# Editing a nanobody against a Cytophagales lipocalin-like protein

An aspartate on a helix, approached by two different nanobody loops, was the most distinctive residue of this site. It belonged to the target, a lipocalin-like domain-containing protein from Cytophagales. Every structure and outcome here was computed, and no binder was ever made or measured.

Target sequence: MSLSIKSILGILLVSWLPFCERNNTKKLLVNKWQFASINEIKKASQLDPKDLEKNTKEEQEELDKMLQDIYSKSYYEFTKDKKYIINKTQSREKGSWEFAEDGKRLLLTDSKGGSTILYIKELTNAKLTLAIGSDSLGKAMTLIPFK

Starting nanobody: QVQLVESGGGLVQAGGSLRLSCAVSGRTSSILVMGWFRQAPGKEREFVATIITLTGKTLYADSVKGRFTISRDTAKNMVFLQMNSLKIEDTALYYCAVTYRVSWARLVRPNFYLYWGQGTQVTVSS

Predicted structure:
Amino acid sequence: MSLSIKSILGILLVSWLPFCERNNTKKLLVNKWQFASINEIKKASQLDPKDLEKNTKEEQEELDKMLQDIYSKSYYEFTKDKKYIINKTQSREKGSWEFAEDGKRLLLTDSKGGSTILYIKELTNAKLTLAIGSDSLGKAMTLIPFK
Amino acid sequence: QVQLVESGGGLVQAGGSLRLSCAVSGRTSSILVMGWFRQAPGKEREFVATIITLTGKTLYADSVKGRFTISRDTAKNMVFLQMNSLKIEDTALYYCAVTYRVSWARLVRPNFYLYWGQGTQVTVSS
């Protein structure tokens, strides 16, 4: 019995694991997401803390209020028909999304045909961590379900 | 360490239009406010218009409301002033200015701004 039930089960299990993980990843990704914190908004804004060090406390608080308002209204939405919306205070981007073959990269194609590759660093029912490049720290953005 | 270069000034008849441009270069990622100021001969520099980069919220001097529009091109690091229905009293040297600070109450003050261009002359004739 060299072609055993174990060999058949092994092949089926390997074939099913990528399919099941891809379906679960899609199910989790399809959601509306917001920035996890003001710190994530600061990363997205590309503000350099060194440029802001000399601002008064009142000016820093006014900036934080603006960032908080942006945070409360901004979202990333992925739909099961493979469309996305990135909605920000001053802009709205729409397009299509697709998983790369590895299930770890997310390809966004905007309405103008421009492409962006995002890396999924973490995806649970409570958290989505995306990175624009291969670097792990300082360039990752954490999102939580929109309330 | 920001450089600003204004352009688009010139001679125009009253009722005409001009569009000023300001190219911004250097350490631009933390610029929170961009504005236009003007100075007529013998007068102090006065506020014209400002835009908060993060929100796009604008503020205009009462004398230019409805006639002037500030806008920006984030990708090209440019700020613009569209000036319509120009009047003789709009004649001035127009300056672009930016800062890393944000304070709604202080946006109209020249001393709030850290970096200035050299200015572009706008002359409105009858």
């Amino acid at each position: 019995m060299s072609l055993s039930i174990k060999s058949i089960l092994g092949i089926l299990l390997v074939s099913w694991l990528p399919f099941c993980e891809r379906n679960n990843t899609k199910k989790l990704l399809v959601n509306k997401w917001q920035f996890a914190s003001i710190n994530e908004i600061k990363k997205a804004s590309q503000l350099d803390p060194k440029d802001l060090e000399k601002n008064t406390k009142e000016e820093q608080e006014e900036l934080d209020k603006m960032l908080q308002d942006i945070y409360s209204k901004s979202y990333y939405e992925f739909t099961k028909d493979k469309k996305y919306i990135i909605n920000k205070t001053q802009s709205r981007e729409k397009g299509s999304w697709e998983f790369a073959e590895d299930g770890k990269r997310l390809l966004l194609t905007d309405s103008k045909g421009g492409s962006t590759i995002l890396y999924i660093k973490e995806l649970t029912n409570a958290k989505l961590t995306l990175a624009i490049g291969s670097d792990s720290l300082g360039k990752a953005m954490t999102l939580i379900p929109f309330k | 360490q920001v450089q600003l270069v204004e352009s688009g000034g010139g001679l125009v008849q009253a009722g005409g239009s001009l569009r000023l441009s300001c190219a911004v270069s250097g350490r631009t990622s933390s610029i929170l406010v961009m504005g236009w100021f003007r100075q007529a001969p013998g007068k102090e520099r006065e506020f014209v218009a400002t835009i908060i980069t993060l929100t796009g919220k604008t503020l205009y001097a009462d004398s230019v409301k409805g006639r002037f529009t500030i806008s920006r091109d984030t990708a090209k690091n440019m700020v613009f002033l569209q000036m319509n229905s120009l009047k003789i009293e709009d004649t001035a040297l127009y300056y672009c200015a930016v800062t890393y600070r944000v304070s709604w109450a202080r946006l109209v003050r020249p001393n709030f701004y850290l970096y200035w261009g050299q200015g572009t002359q706008v002359t409105v004739s009858s």

Numbering runs sequentially along each chain rather than following an antibody scheme. The aspartate was Asp51, and the target's Gln46, Leu47 and Asp48 lay in a nearby loop. A helical stretch of the target presented acidic Glu59 and Glu62, along with hydrophobic Leu63, Met66, Leu67 and Ile70.

In the starting model, the nanobody's first binding loop, CDR1, faced Asp48 and Asp51, forming salt bridges to both through Arg27. CDR2 rested on Met66 and Leu67, while CDR3 stretched from Asp51 to Met66. Each design was built on the current lead, initially this starting nanobody, and compared with it. Edits always refer to nanobody residues.

## Design 1: Leu32→Asp

With Leu32→Asp in CDR1, predicted binding was greatly reduced. The leucine had packed against the target's Leu63, whereas the variant could not be docked with confidence. A carboxylate probably suited this spot badly, since it would give up water without finding a polar partner. The edit was dropped.

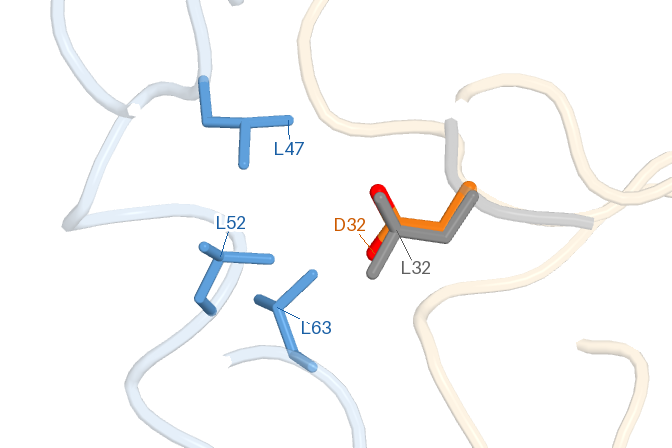
Leu32→Asp near the target's Leu47, Leu52 and Leu63, overlaid on the earlier pose, with the old side chain gray, the new one orange and target residues blue. Only one of the repeated predictions is pictured each time, with dashes for its possible hydrogen bonds; only those that persist from model to model count as bonds in the text.

## Design 2: Arg101→Phe, Val102→Trp, Phe112→Asp

The CDR3 edits Arg101→Phe, Val102→Trp and Phe112→Asp came out far behind in the prediction and were discarded. Arg101 had formed a salt bridge with the target's Glu59, which Phe112 only grazed, and Val102 had nestled against the target's Leu63 and Met66. No reliable pose emerged. Lost charge pairing, crowding by tryptophan and a new acid near Glu59 were all plausible causes.

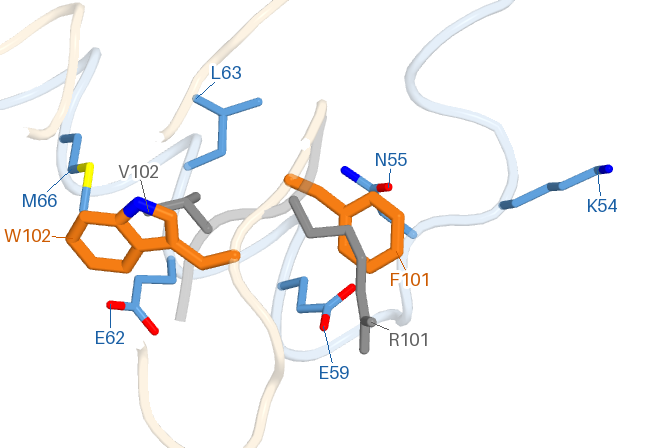
Val102→Trp and Arg101→Phe, overlaid on the earlier pose beside the target's Glu59, Glu62, Leu63 and Met66.

## Design 3: Tyr100→Lys

Tyr100→Lys in CDR3 gave a better predicted binder. The tyrosine had packed on the target's Asp51 and hydrogen-bonded through its backbone to the target's Asn55. Lysine lost that bond but kept the packing and added a salt bridge to Asp51. Its long chain and positive tip seemed well matched to this acid.

In CDR1, Ser29 switched its hydrogen bond from the target's Gln46 backbone to Asp51, while Ser30 gained a backbone-to-backbone bond with Gln46. This design became the current lead.

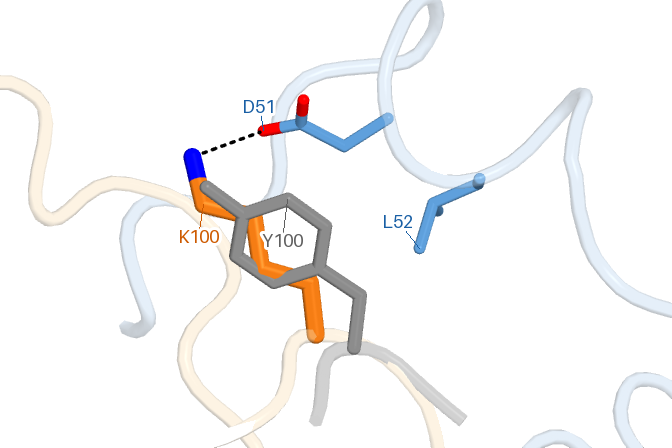
Tyr100→Lys beside the target's Asp51 and Leu52.

## Design 4: Ser30→Glu, Ser103→Asn, Arg106→Lys

Combining Ser30→Glu in CDR1 with Ser103→Asn and Arg106→Lys in CDR3 made the modelled interface deteriorate sharply. Ser30 had hydrogen-bonded to the target's Asp51 and to the backbones of Gln46 and Asp48. Ser103 had only skimmed the target's Glu59 and Glu62, while Arg106 formed a salt bridge with Glu59. The variant's placement was uncertain. Glutamate beside the target's aspartates may have been repelled, though its effect was not isolated. None of the edits was kept.

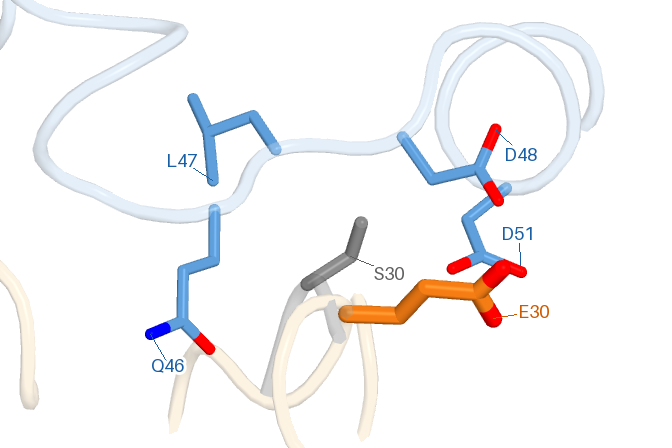
Ser30→Glu, overlaid on the earlier pose next to the target's Gln46, Leu47, Asp48 and Asp51.

## Design 5: Ser30→Lys, Ile52→Phe, Leu54→Tyr

Ser30→Lys, together with Ile52→Phe and Leu54→Tyr in CDR2, underperformed badly in silico and was set aside. In the current lead, Ile52 lay against the target's Met66 and Leu54 against its Ile70. Without a trustworthy pose, the cause stayed open. Aromatic rings may have been too bulky there, or lysine, despite its complementary charge, may have disrupted the serine's close hydrogen bonds.

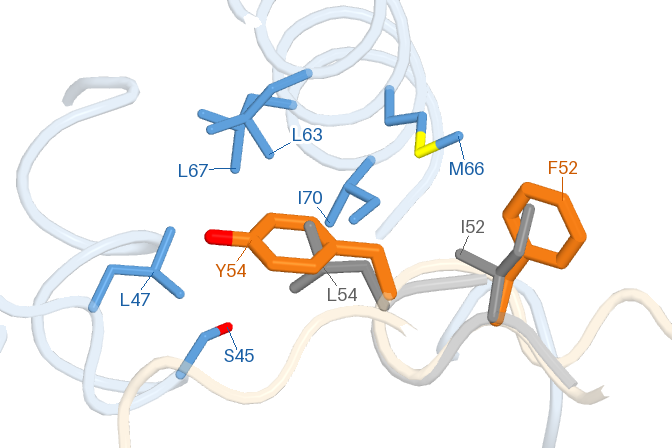
Leu54→Tyr and Ile52→Phe, overlaid on the earlier pose near the target's Leu63, Met66, Leu67 and Ile70.

## Design 6: Ser30→Phe, Lys100→Arg, Ser103→Ala

Ser30→Phe, Lys100→Arg and Ser103→Ala produced a much poorer predicted binder, leaving the current lead in place. The variant had no dependable binding geometry. Phenylalanine lacked the hydroxyl that Ser30 had offered the target's Asp51, and arginine kept Lys100's charge but broadened its tip. Ser103 had contributed little contact, so the other two edits were the likelier suspects.

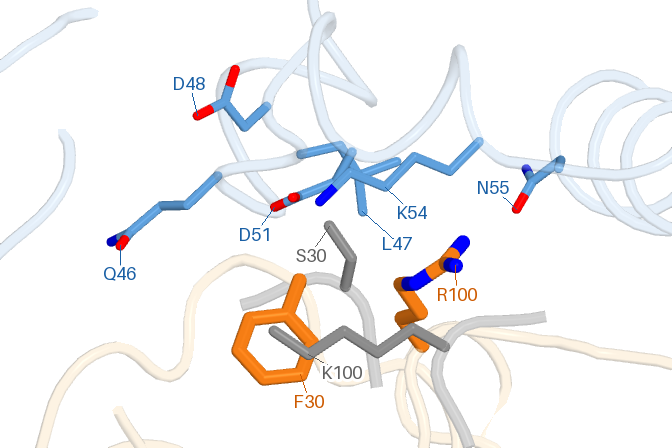
Ser30→Phe and Lys100→Arg around the target's Gln46, Asp48, Asp51 and Asn55.

## Design 7: Phe112→Tyr

After Phe112→Tyr in CDR3, predicted binding was essentially unchanged. Where phenylalanine had grazed the target's Glu59, tyrosine packed against it and donated a hydrogen bond. Meanwhile, the nanobody's Val102 lost its packing on the target's Leu63, so gain and loss may have cancelled. The edit was not adopted.

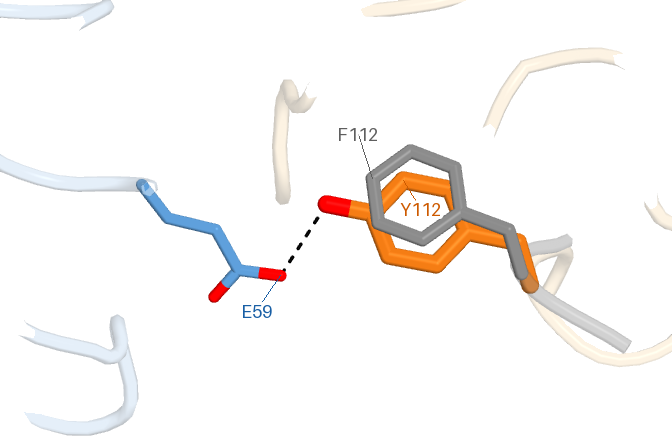
Phe112→Tyr beside the target's Glu59.

## Design 8: Leu54→Ile

Leu54→Ile in CDR2 came out about level in the prediction. Leucine had packed on the target's Ile70, and isoleucine reached both Ile70 and Met66. Either aliphatic side chain apparently suited this hydrophobic surface, and the added contact brought no clear benefit. The current lead kept its leucine.

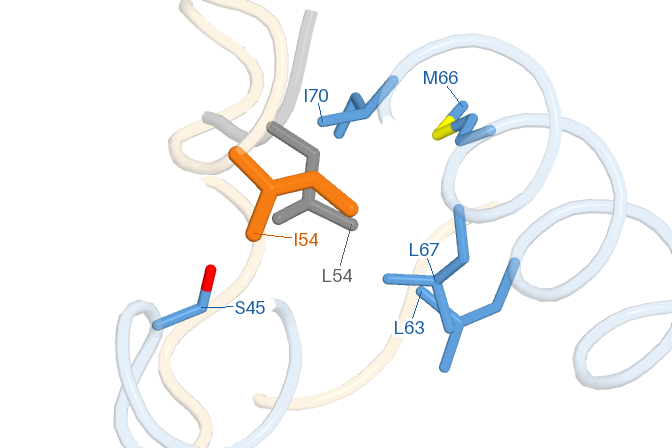
Leu54→Ile against the target's Leu63, Met66, Leu67 and Ile70.

## Design 9: Leu54→Arg

Leu54→Arg underperformed by a wide margin in silico. Arginine gave up the target's Ile70, packed on Met66 and hydrogen-bonded to the Ser45 backbone, while its own backbone bonded to the target's Thr89.

Other nanobody residues shifted too. Thr55 picked up the target's Ile70, Val102 gained its Glu62, and Leu32 moved from its Leu63 to Leu47. Ser29 lost its bond to Asp51, and Ser30 its backbone bond to Gln46. Accommodating a long, charged side chain on a hydrophobic patch seemed to have disturbed the wider fit, and the edit was dropped.

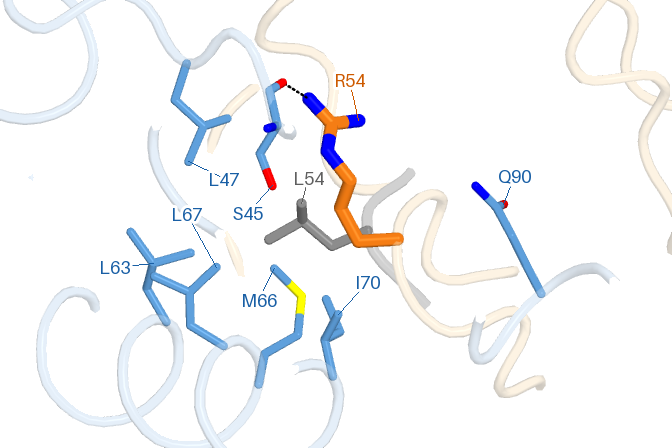
Leu54→Arg among the target's Ser45, Met66, Ile70 and Gln90.

## Design 10: Ser30→His, Trp104→Lys, Arg106→His

With Ser30→His in CDR1 and Trp104→Lys and Arg106→His in CDR3, predicted binding was reduced. His30 retained the bonds to the target's backbone and packed on its Leu47, Asp48, Asp51 and Leu52, but lost the hydrogen bond to Asp51. Lys104 kept tryptophan's backbone bond to the target's Glu62 and added packing there. His106 made no lasting contact, forfeiting the salt bridge to Glu59.

The nanobody's Ser29 also let go of Asp51, and its Leu32 left Leu63. The extra packing apparently could not repay these losses, so the edits were not retained.

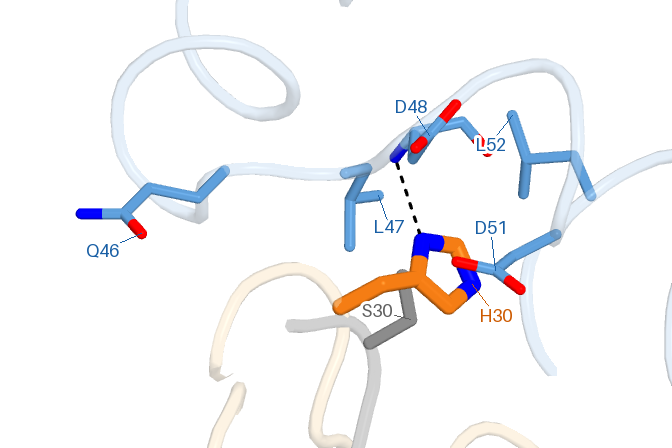
Ser30→His beside the target's Gln46, Leu47, Asp48, Asp51 and Leu52.

## Design 11: Lys100→Arg, Arg106→Asp, Leu114→Glu

The modelled interface deteriorated severely under Lys100→Arg, Arg106→Asp and Leu114→Glu, all in CDR3. Lys100 and Arg106 had paired with the target's Asp51 and Glu59 respectively, while Leu114 had no stable contact. The variant found no convincing pose and was discarded. Adding acids against an acidic site probably hurt, particularly at position 106, so arginine at position 100 could not be judged separately.

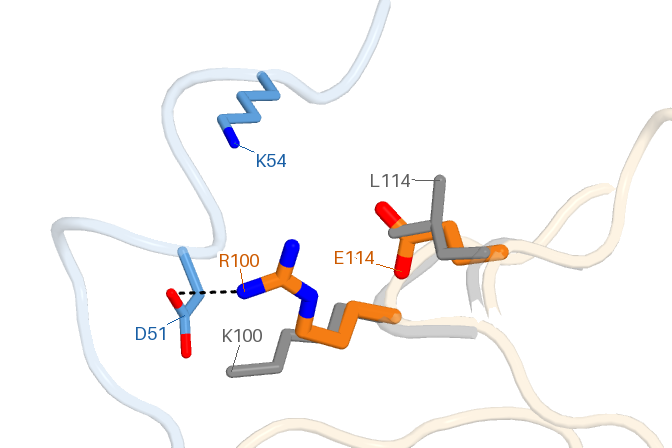
Lys100→Arg and Leu114→Glu near the target's Asp51 and Lys54.

## Design 12: Lys100→Asn

Lys100→Asn alone fell far behind in the prediction. Asparagine hydrogen-bonded to the backbone of the target's Asp51 but lost lysine's salt bridge and packing, and the nanobody's Leu54 slipped off the target's Ile70. A short, neutral side chain seemed unable to replace lysine's reach and charge. Lysine stayed.

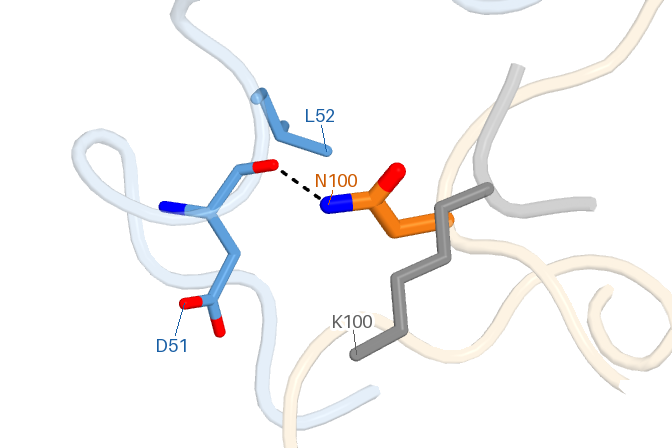
Lys100→Asn beside the target's Asp51 and Leu52.

## Design 13: Thr53→Glu, Arg101→Gly, Val102→Ala

Thr53→Glu in CDR2, with Arg101→Gly and Val102→Ala in CDR3, yielded a far poorer predicted binder that was not carried forward. Thr53 had bonded through its backbone to the target's Gln90. Arg101 had engaged the target's Glu59 and Lys54 backbone, and Val102 had covered Leu63 and Met66. The new pose was unreliable, but trimming the CDR3 side chains plausibly removed both charge pairing and hydrophobic packing.

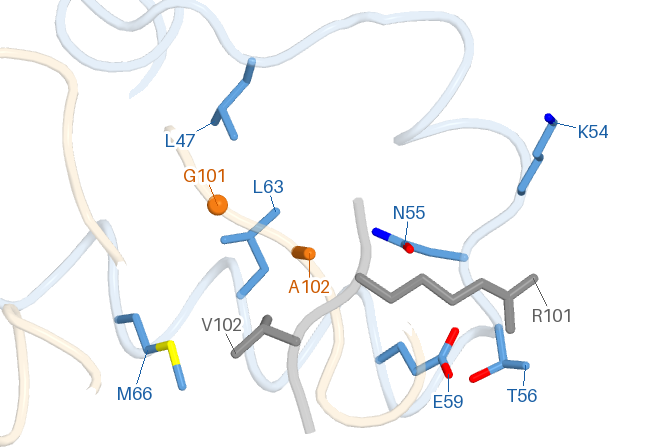
Val102→Ala and Arg101→Gly near the target's Lys54, Glu59, Leu63 and Met66.

## Design 14: Ser29→Ala, Ile52→Thr, Phe112→Ile

Predicted binding dropped steeply with Ser29→Ala, Ile52→Thr and Phe112→Ile, one edit in each CDR. Alanine lost serine's hydrogen bond to the target's Asp51 and only brushed that region. Thr52 still packed on the target's Met66, now joined by the nanobody's Leu54, while Ile112 lost a faint contact with Glu59. The missing hydroxyl at position 29 may have mattered, but these modest changes did not fully explain so large a drop. The current lead stood.

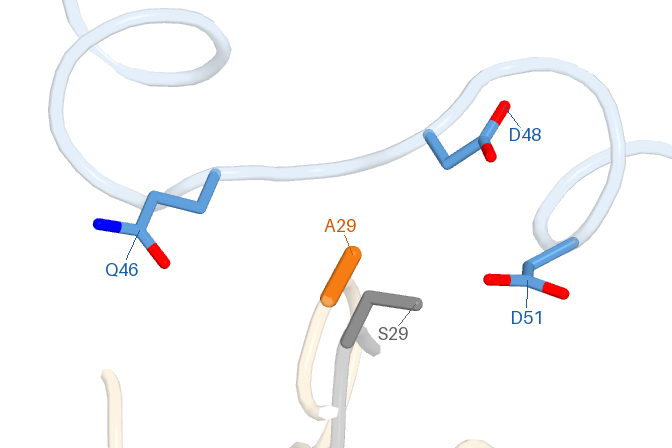
Ser29→Ala beside the target's Gln46, Asp48 and Asp51.

## Design 15: Thr55→Ile, Lys57→Ser, Trp104→Ile

Thr55→Ile and Lys57→Ser in CDR2, combined with Trp104→Ile in CDR3, outperformed the current lead in silico. Thr55 had packed on the target's Met66, and isoleucine extended this to Ile70. Ile104 preserved the backbone bond to the target's Glu62 and added packing on Met66. Ser57 lightly touched the target's Gln90, where lysine had made no steady contact.

Fuller coverage of the hydrophobic helix face was a likely explanation, although no single edit could be credited. All three entered the current lead.

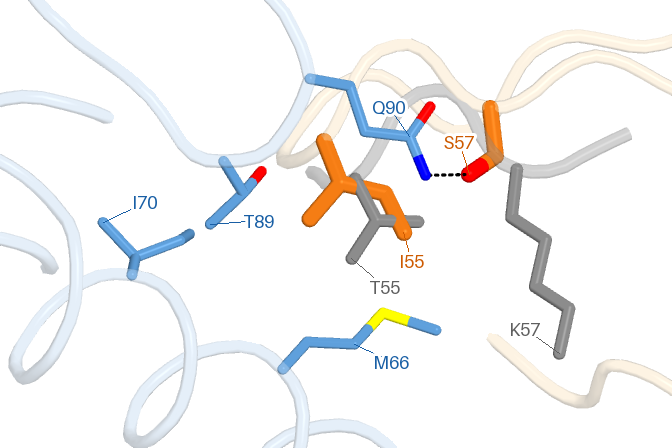
Thr55→Ile and Lys57→Ser near the target's Met66, Ile70, Thr89 and Gln90.

## Design 16: Ser30→Tyr, Arg101→Leu, Ile104→Lys

Ser30→Tyr, Arg101→Leu and Ile104→Lys came out far behind in the prediction and were dropped. The variant could not be placed with any certainty. The edits removed the serine hydroxyl at the target's Asp51, the positive partner for its Glu59 and an aliphatic contact with its Met66, any of which could have contributed.

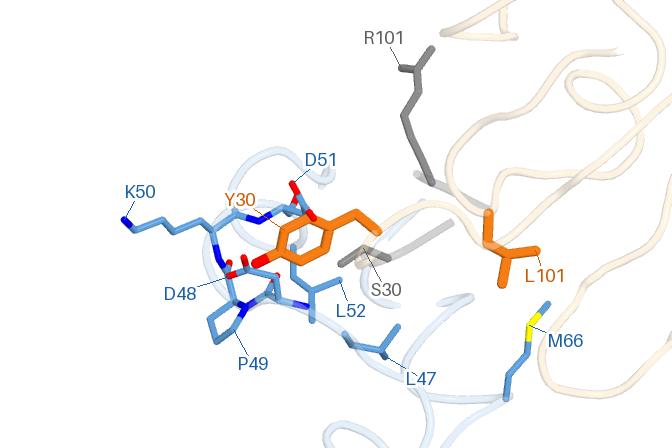
Ser30→Tyr and Arg101→Leu, overlaid on the earlier pose with the target's Leu47, Asp48, Asp51 and Met66.

## The final nanobody

Design 15 was the best overall, carrying Tyr100→Lys, Thr55→Ile, Lys57→Ser and Trp104→Ile. It was a far better predicted binder than the starting nanobody, although its modelled interface was only moderately confident.

Final sequence: QVQLVESGGGLVQAGGSLRLSCAVSGRTSSILVMGWFRQAPGKEREFVATIITLIGSTLYADSVKGRFTISRDTAKNMVFLQMNSLKIEDTALYYCAVTKRVSIARLVRPNFYLYWGQGTQVTVSS

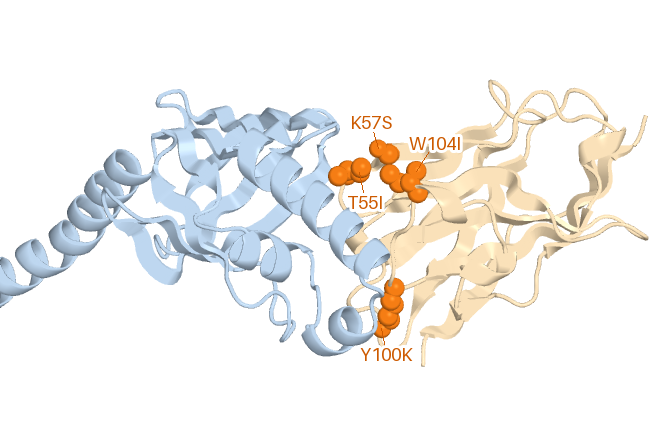
The final complex, with the target pale blue, the nanobody pale orange and side chains that differ from the start shown as orange spheres.

## What this target wants from a binder

The predictions favored positive and hydrogen-bonding partners for the target's acids. Its Asp51 was met by the nanobody's Lys100, Ser29, Ser30 and Arg27, which also reached Asp48. Lysine at position 100 had the clearest support, beating tyrosine and asparagine in single edits. Arg101 and Arg106 paired with the target's Glu59. Every design that replaced Ser29, Ser30, Arg101 or Arg106 fell behind, though always with other edits present.

On the hydrophobic face, the models favored medium-sized aliphatic side chains: nanobody Leu32 and Val102 on the target's Leu63, Ile52, Ile55, Val102 and Ile104 on its Met66, and Ile55 with leucine or isoleucine at position 54 on its Ile70.

The clearest things to avoid were charges on that face, as with aspartate at position 32 or arginine at position 54, and a short, neutral residue at position 100. Combined edits also cautioned against larger residues at position 30, aromatic rings at positions 52, 54 and 102, and new acids facing the target's own.